Scientist: The target is a DUF882 domain-containing protein, with this sequence: MTKNFKLKEFECKCGCDMPLEVYENIIKLASQLQFLRDYTGRPITINSAYRCPEHNEKVGGSKTSQHLLGKAADITIQSLKPAEVFVLIEDLIDMGHMLQGGLGLYDTFVHYDIRKTKARWNG

The starting minibinder is: MAELKALLNKIKELLEAIEASNDDEALLEEASTYITKFAKLYIEYENAIEEGDEEAAALITRDMRRLIRDVRRFLRYRRRYLRRKAQ

Here is the predicted structure of the unmutated complex.
Amino acid sequence: MTKNFKLKEFECKCGCDMPLEVYENIIKLASQLQFLRDYTGRPITINSAYRCPEHNEKVGGSKTSQHLLGKAADITIQSLKPAEVFVLIEDLIDMGHMLQGGLGLYDTFVHYDIRKTKARWNG
Amino acid sequence: MAELKALLNKIKELLEAIEASNDDEALLEEASTYITKFAKLYIEYENAIEEGDEEAAALITRDMRRLIRDVRRFLRYRRRYLRRKAQ
Repeated sequence: MTKNFKLKEFECKCGCDMPLEVYENIIKLASQLQFLRDYTGRPITINSAYRCPEHNEKVGGSKTSQHLLGKAADITIQSLKPAEVFVLIEDLIDMGHMLQGGLGLYDTFVHYDIRKTKARWNG
Repeated sequence: MAELKALLNKIKELLEAIEASNDDEALLEEASTYITKFAKLYIEYENAIEEGDEEAAALITRDMRRLIRDVRRFLRYRRRYLRRKAQ
């Protein structure tokens, strides 16, 4: 995968196999998170990444969730509050260092995805 | 918007300085609150612009100006505090 991220961190919580298309998306997503890890020098925890259709439904996820495609990760960064992570990722996207996509601010984590189109929300 | 982003960068620098000193949890919490307020206003503003809602965008801009005033007061207070503490 990358220096600091292993494939297992991105797997569905249910333990199911990852489709090839999802795996390819995870490789790209992991490269983005690796840049963020290098930039901050702080460990990143992946709370959730790929969700298979069954697991996504069980956790109440949207039918159009980027997690279904392996394009999204819900993350925390050590010693940074979610709003700090949100603003940091927004800045890195503006600078061209990270890919444009969805960025959601939640009380305890940040959702980042590589959907290419800009989406911003507060959870 | 540019003015508020510049002030946000000063808040980030302040947060880094406080964390490095490991000194004052109350100031860290207050500074973090300003970053949270900015993030939420930014999201609302971006969505208002995307929807073409000029009235909402104007109200959010007003709230951003209020946030700028609050952040400036906080940064001035922080400088006085550090000078007194250093003496």

Colleague: All the structures and effects discussed here are a model's predictions, plausible but untested by experiment.

Scientist: What does I35Y do to the binder?

Colleague: It is predicted to be harmful. I35, on the binder's second helix, lies against the target's A83 and E84. Tyrosine keeps only E84, and the binder's T36 also loses A83. Despite new contacts with the target's F86 and K118, the ring is probably too bulky here. The starting design remains our template.

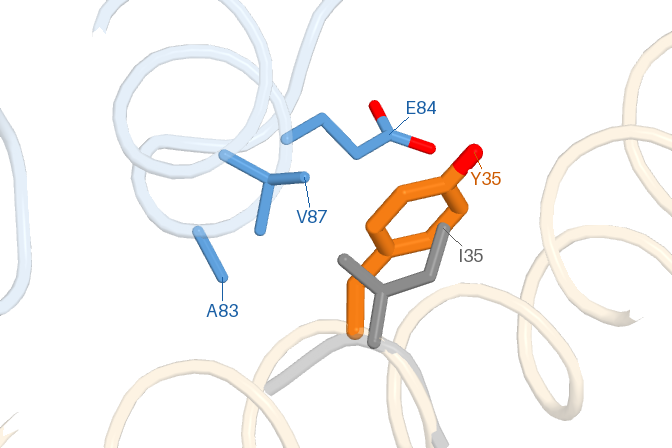
I35Y near the target's A83, E84 and V87, with the old side chain gray, the new one orange and target residues blue. Here and below, any dashes link polar atoms that lie close in one sampled model; a bond that most other predictions lack is treated as absent in the text.

Scientist: What about T61R/L67A/A86R?

Colleague: That combination is predicted to be helpful and becomes the template. All three positions are on the third helix, and none touches the target consistently before or after. The binder repositions: its S32, A39 and I68 gain contacts with the target's E84, A83 and V87, respectively, while its K12 loses a salt bridge to D91 and its I35 slips from A83. No single substitution can take the credit.

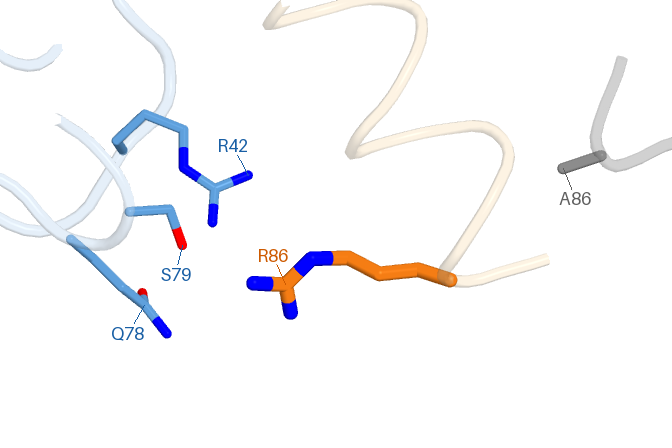
A86R with the target's R42, Q78 and S79.

Scientist: And D70Y, on the same helix?

Colleague: The prediction is helpful, so we carry it forward. Neither side chain holds the target, which suggests an indirect effect. The binder's R61 gains a salt bridge to the target's E90, its M64 settles against E90, and its R72 hydrogen-bonds to the target's Y39. The binder's R78 also escapes the like charge of the target's K81, though some contact with A83 and V87 is lost.

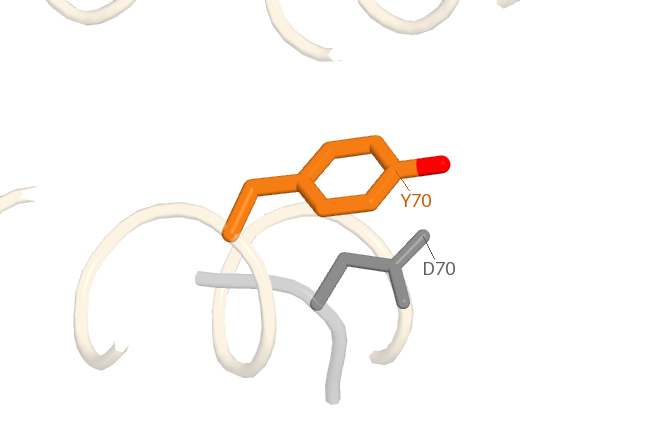
D70Y, with no target residue near enough to show.

Scientist: How does K40E fare?

Colleague: It is predicted to be very harmful. The binder's K40, on the second helix, rests against the target's N122, and with glutamate the model cannot place the binder reliably. A shorter, negative side chain may suit this spot poorly, with the target's D107 nearby.

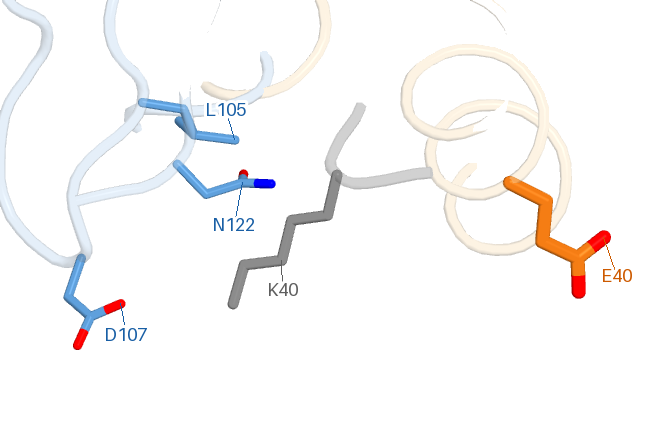
K40E with the target's L105, D107 and N122.

Scientist: What happens with I43W?

Colleague: This mutant is predicted to be severely harmful. The binder's I43 nestles among the target's F86, L105, W121 and N122. Tryptophan is also hydrophobic, but it leaves no dependable arrangement, probably because it overfills the space.

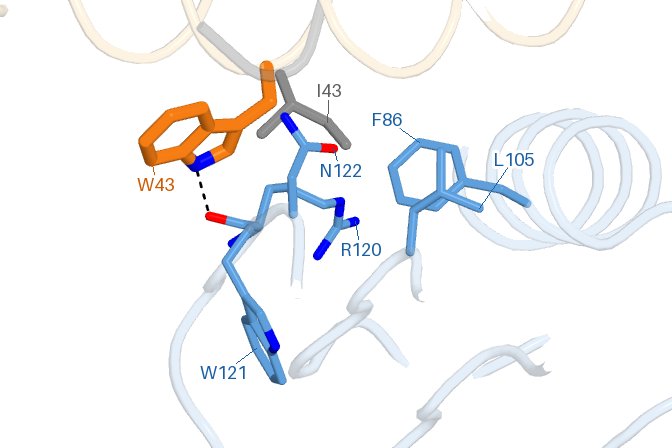
I43W with the target's F86, L105, R120, W121 and N122.

Scientist: And R61D?

Colleague: Strongly harmful, according to the prediction. In the template, the binder's R61 forms salt bridges with the target's E90 and D94. Aspartate makes neither and should be repelled by both. The binder's S32 and R72 also lose hydrogen bonds to the target's K81 and Y39.

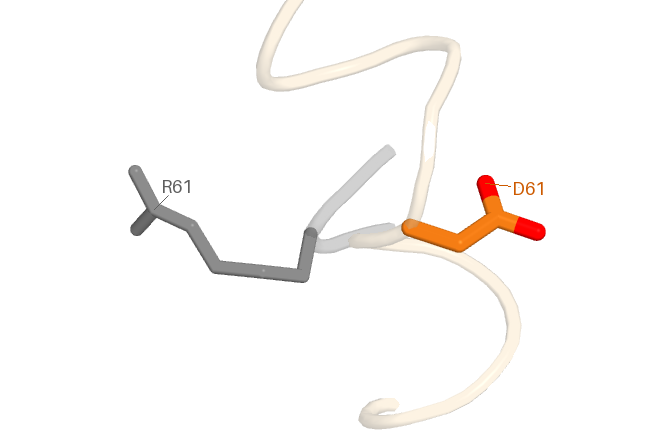
R61D, with no target residue in drawing range.

Scientist: What does I35E give?

Colleague: It is predicted to be very harmful. In this template, the binder's I35 only grazes the target's A83 and E84, yet with glutamate the binding arrangement becomes uncertain. Placing one acid beside another is a likely problem. Together with the tyrosine result, this suggests a preference for a modest, nonpolar side chain.

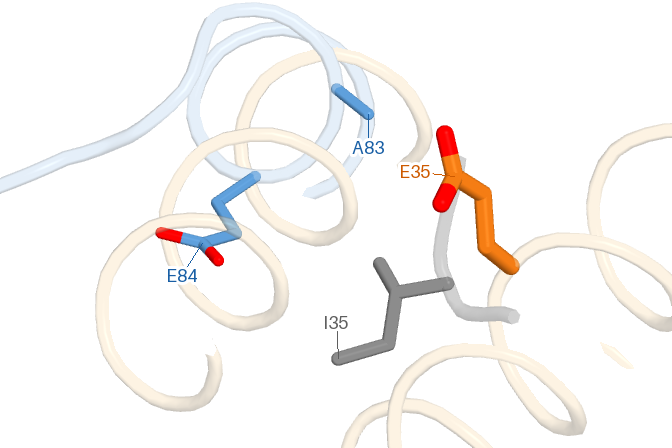
I35E with the target's A83 and E84.

Scientist: How about E29R?

Colleague: The model predicts a highly harmful effect. The binder's E29, on the second helix, forms a salt bridge with the target's K81. Arginine removes that attraction and would set two positive charges together. No convincing complex emerges.

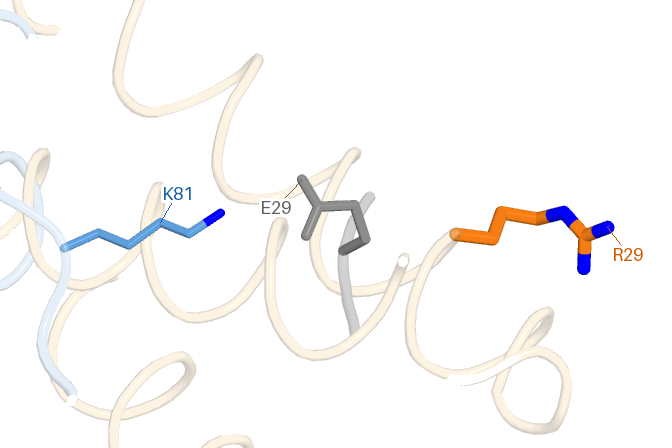
E29R with the target's K81.

Scientist: What is the effect of R78N?

Colleague: It is predicted to be very harmful. The binder's R78, on the third helix, pairs with the target's E84 and hydrogen-bonds to the backbone of the target's S79. Asparagine, shorter and neutral, does neither. The binder moves, and its K5 and K12 find the target's D94 and D91, but these salt bridges apparently cannot offset the losses, which include its R61 and M64 contacts with E90.

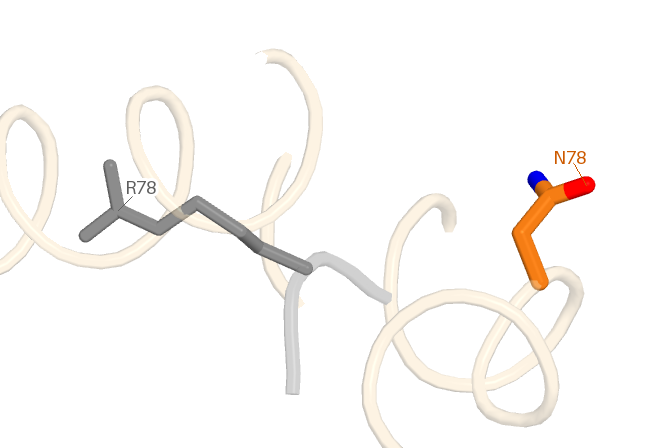
R78N, with no target residue close enough to appear.

Scientist: And I68R?

Colleague: That is predicted to be harmless, with no real gain, so the template keeps isoleucine. The binder's I68 lies against the target's V87 and D91. Arginine gives up V87 but stays against D91 and adds a salt bridge to it, while the binder's K40 gains a backbone hydrogen bond with the target's N122. The polar gains may roughly balance the hydrophobic loss.

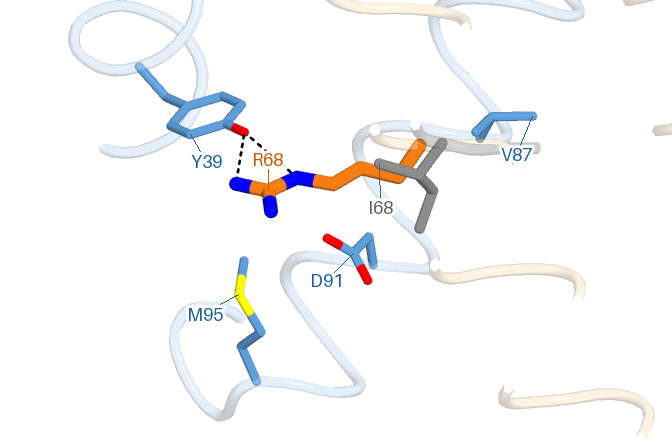
I68R with the target's Y39, V87, D91 and M95.

Scientist: What does R61L do?

Colleague: The predicted effect is very harmful. Leucine cannot make the salt bridges to the target's E90 and D94, and the binder's M64, I68 and R72 lose contacts too, despite gains elsewhere. Since a neutral residue fares badly as well as an acidic one, the positive charge itself probably matters.

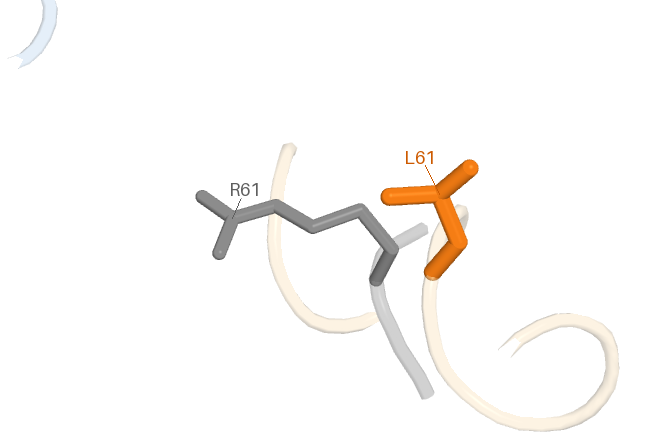
R61L, with no target residue near enough to draw.

Scientist: How does K40I come out?

Colleague: It too is predicted to be severely harmful. Without lysine against the target's N122, the binder has no reliable placement. Isoleucine is uncharged, so repulsion alone cannot explain both mutants here. Lysine's long, flexible chain, its positive tip, or both may be needed.

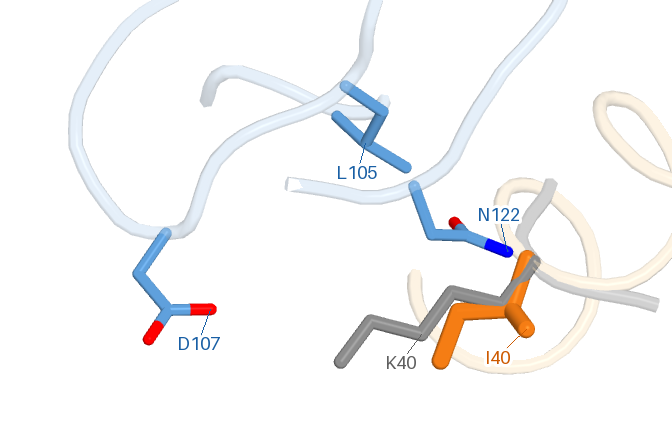
K40I with the target's L105, D107 and N122.

Scientist: What about A39G/N47D/A67G?

Colleague: Together they are predicted to be very harmful, leaving the complex ill-defined. In the template, the binder's A39 brushes the target's A83, F86 and L105, its A67 brushes V87, and its N47 hydrogen-bonds to the backbone of R120. Glycines tend to destabilize helices, and aspartate lacks asparagine's side-chain hydrogen-bond donor. Any of the three could be responsible.

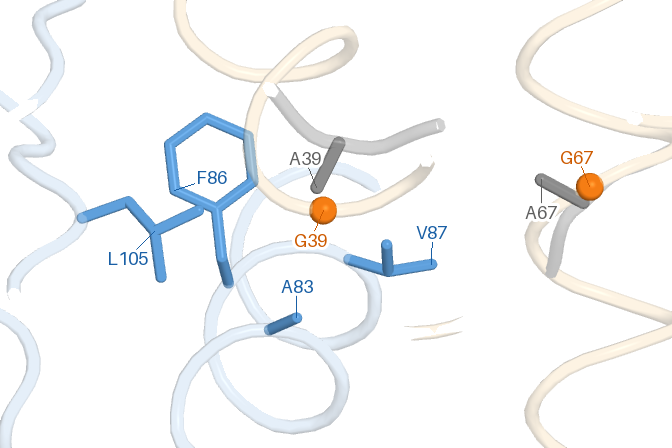
A39G and A67G with the target's A83, F86, V87 and L105.

Scientist: And E29W?

Colleague: The prediction is strongly harmful. Tryptophan cannot form the salt bridge to the target's K81, and the model finds no trustworthy fit. It adds no positive charge, so losing the acid may be enough, although its bulk could contribute.

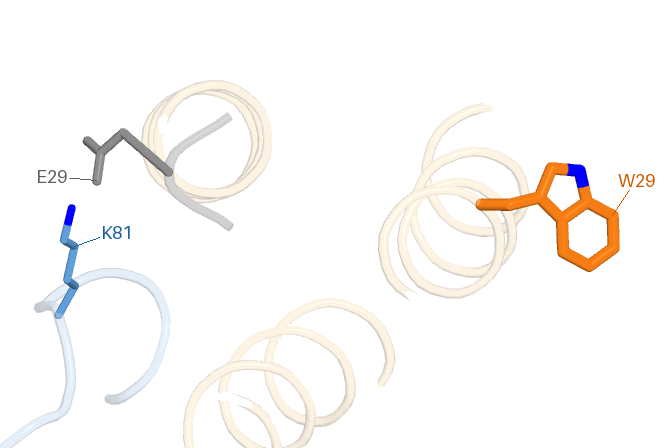
E29W with the target's K81.

Scientist: What happens with E29K?

Colleague: Lysine is also predicted to be very harmful. It would face the target's K81 with a like charge, and the binder's position is again uncertain. All three replacements point to a need for negative charge here.

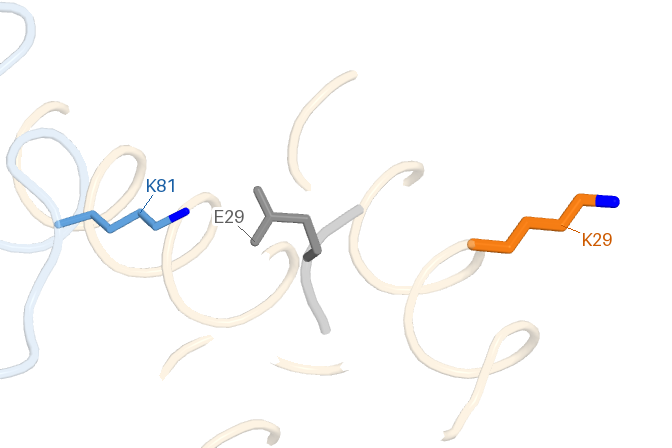
E29K with the target's K81.

Scientist: How does R79L fare?

Colleague: It is predicted to be highly harmful. The binder's R79, on the third helix, only skims the target's R42, and leucine makes no lasting contact. The binder shifts, losing its S32 hydrogen bond to the target's K81 and its R61 and M64 contacts with E90. The arginine's own slight contact does not explain so large an effect.

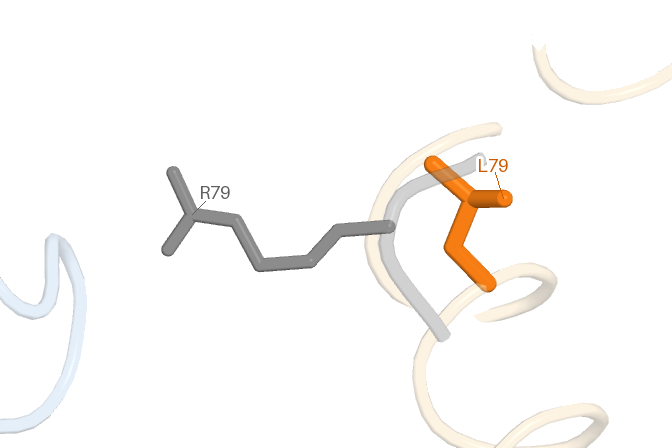
R79L, with no target residue close enough to show.

Scientist: What about A39V?

Colleague: This one is predicted to be helpful, and it becomes the template. The binder's alanine hardly reaches the target's A83, F86 and L105, whereas valine sits firmly against all three, its extra methyl groups probably filling a hydrophobic gap. The binder's K40 also gains contact with L105, and its E46 with K118 and R120, although its R61 lets go of E90.

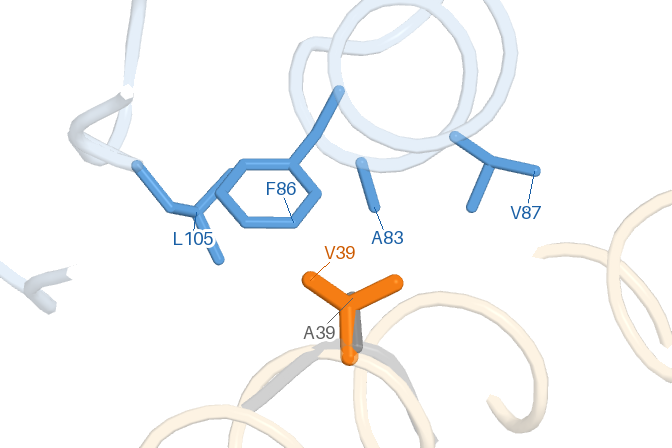
A39V with the target's A83, F86, V87 and L105.

Scientist: And I43Y?

Colleague: Very harmful, the model predicts. Tyrosine replaces the isoleucine tucked against the target's F86, L105, W121 and N122, and no credible arrangement remains. As with tryptophan, a large aromatic ring seems not to fit.

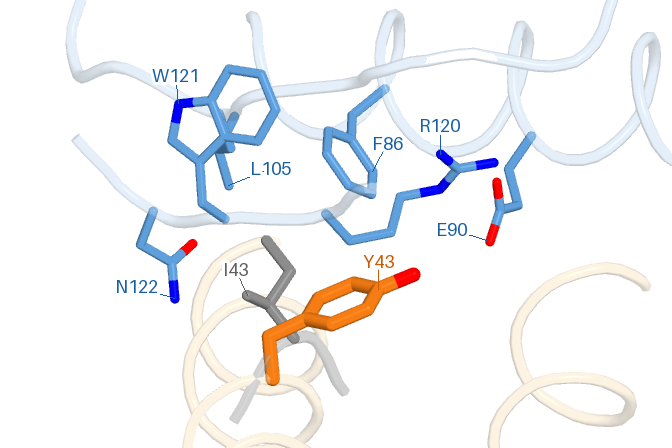
I43Y with the target's F86, E90, L105, R120, W121 and N122.

Scientist: What does V39N do?

Colleague: It is predicted to be severely harmful, and the binder cannot be placed with any certainty. Asparagine is near valine in size, but would bury a polar amide against the target's A83, F86 and L105, probably without hydrogen-bond partners.

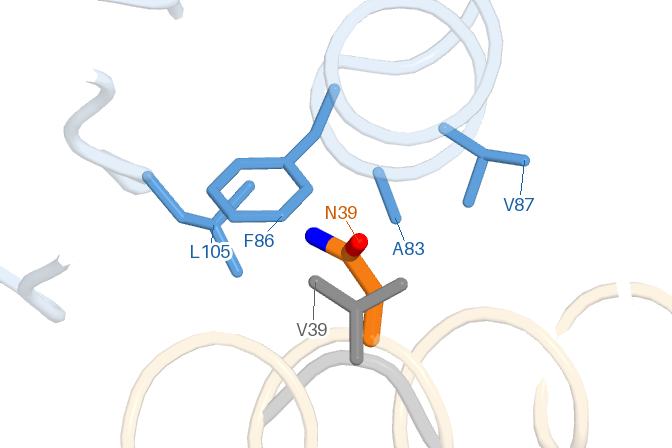
V39N with the target's A83, F86, V87 and L105.

Scientist: Which design is best overall?

Colleague: The one carrying A39V/T61R/L67A/D70Y/A86R. It is predicted to be far better than the start, with a confidently modelled interface. Its sequence is: MAELKALLNKIKELLEAIEASNDDEALLEEASTYITKFVKLYIEYENAIEEGDEEAAALIRRDMRRAIRYVRRFLRYRRRYLRRKRQ

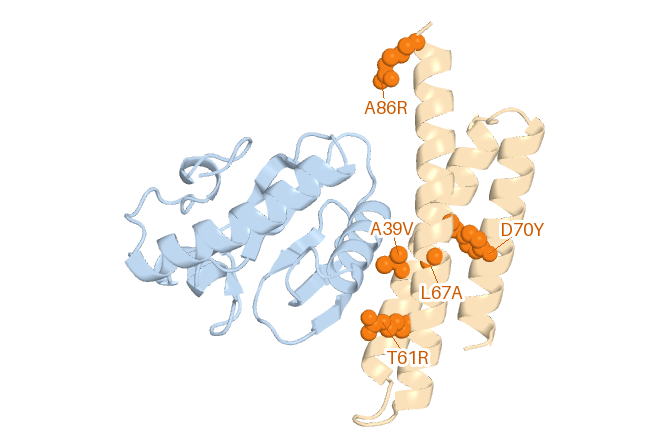
The final complex, with the target pale blue, the binder pale orange and side chains that differ from the start as orange spheres.

Scientist: So what does this target want from a binder?

Colleague: The predictions favor compact hydrophobic side chains on the second helix, with V39 and I43 covering the target's patch of A83, F86, L105 and W121. Around them, they favor the binder's I35 near A83, an acid at 29 facing K81, and lysine at 40 against L105 and N122. The binder's Y42, E46 and N47 add polar links to E90, K118 and the R120 backbone.

On the third helix, the binder's M64, I68, V71, F74 and L75 cover the target's surface around E84, V87 and L88, with arginine tolerated at 68. Positive side chains meet the target's acids: the binder's R61 and R65 pair with D94, R72 with D91, and R78 with E84. Its Y70 and R79 are also favored, for less clear reasons.

The predictions argue against large rings at binder positions 35 and 43, acids at 35 and 40, a polar residue at 39, and removing the charges at 29, 40, 61, 78 or 79.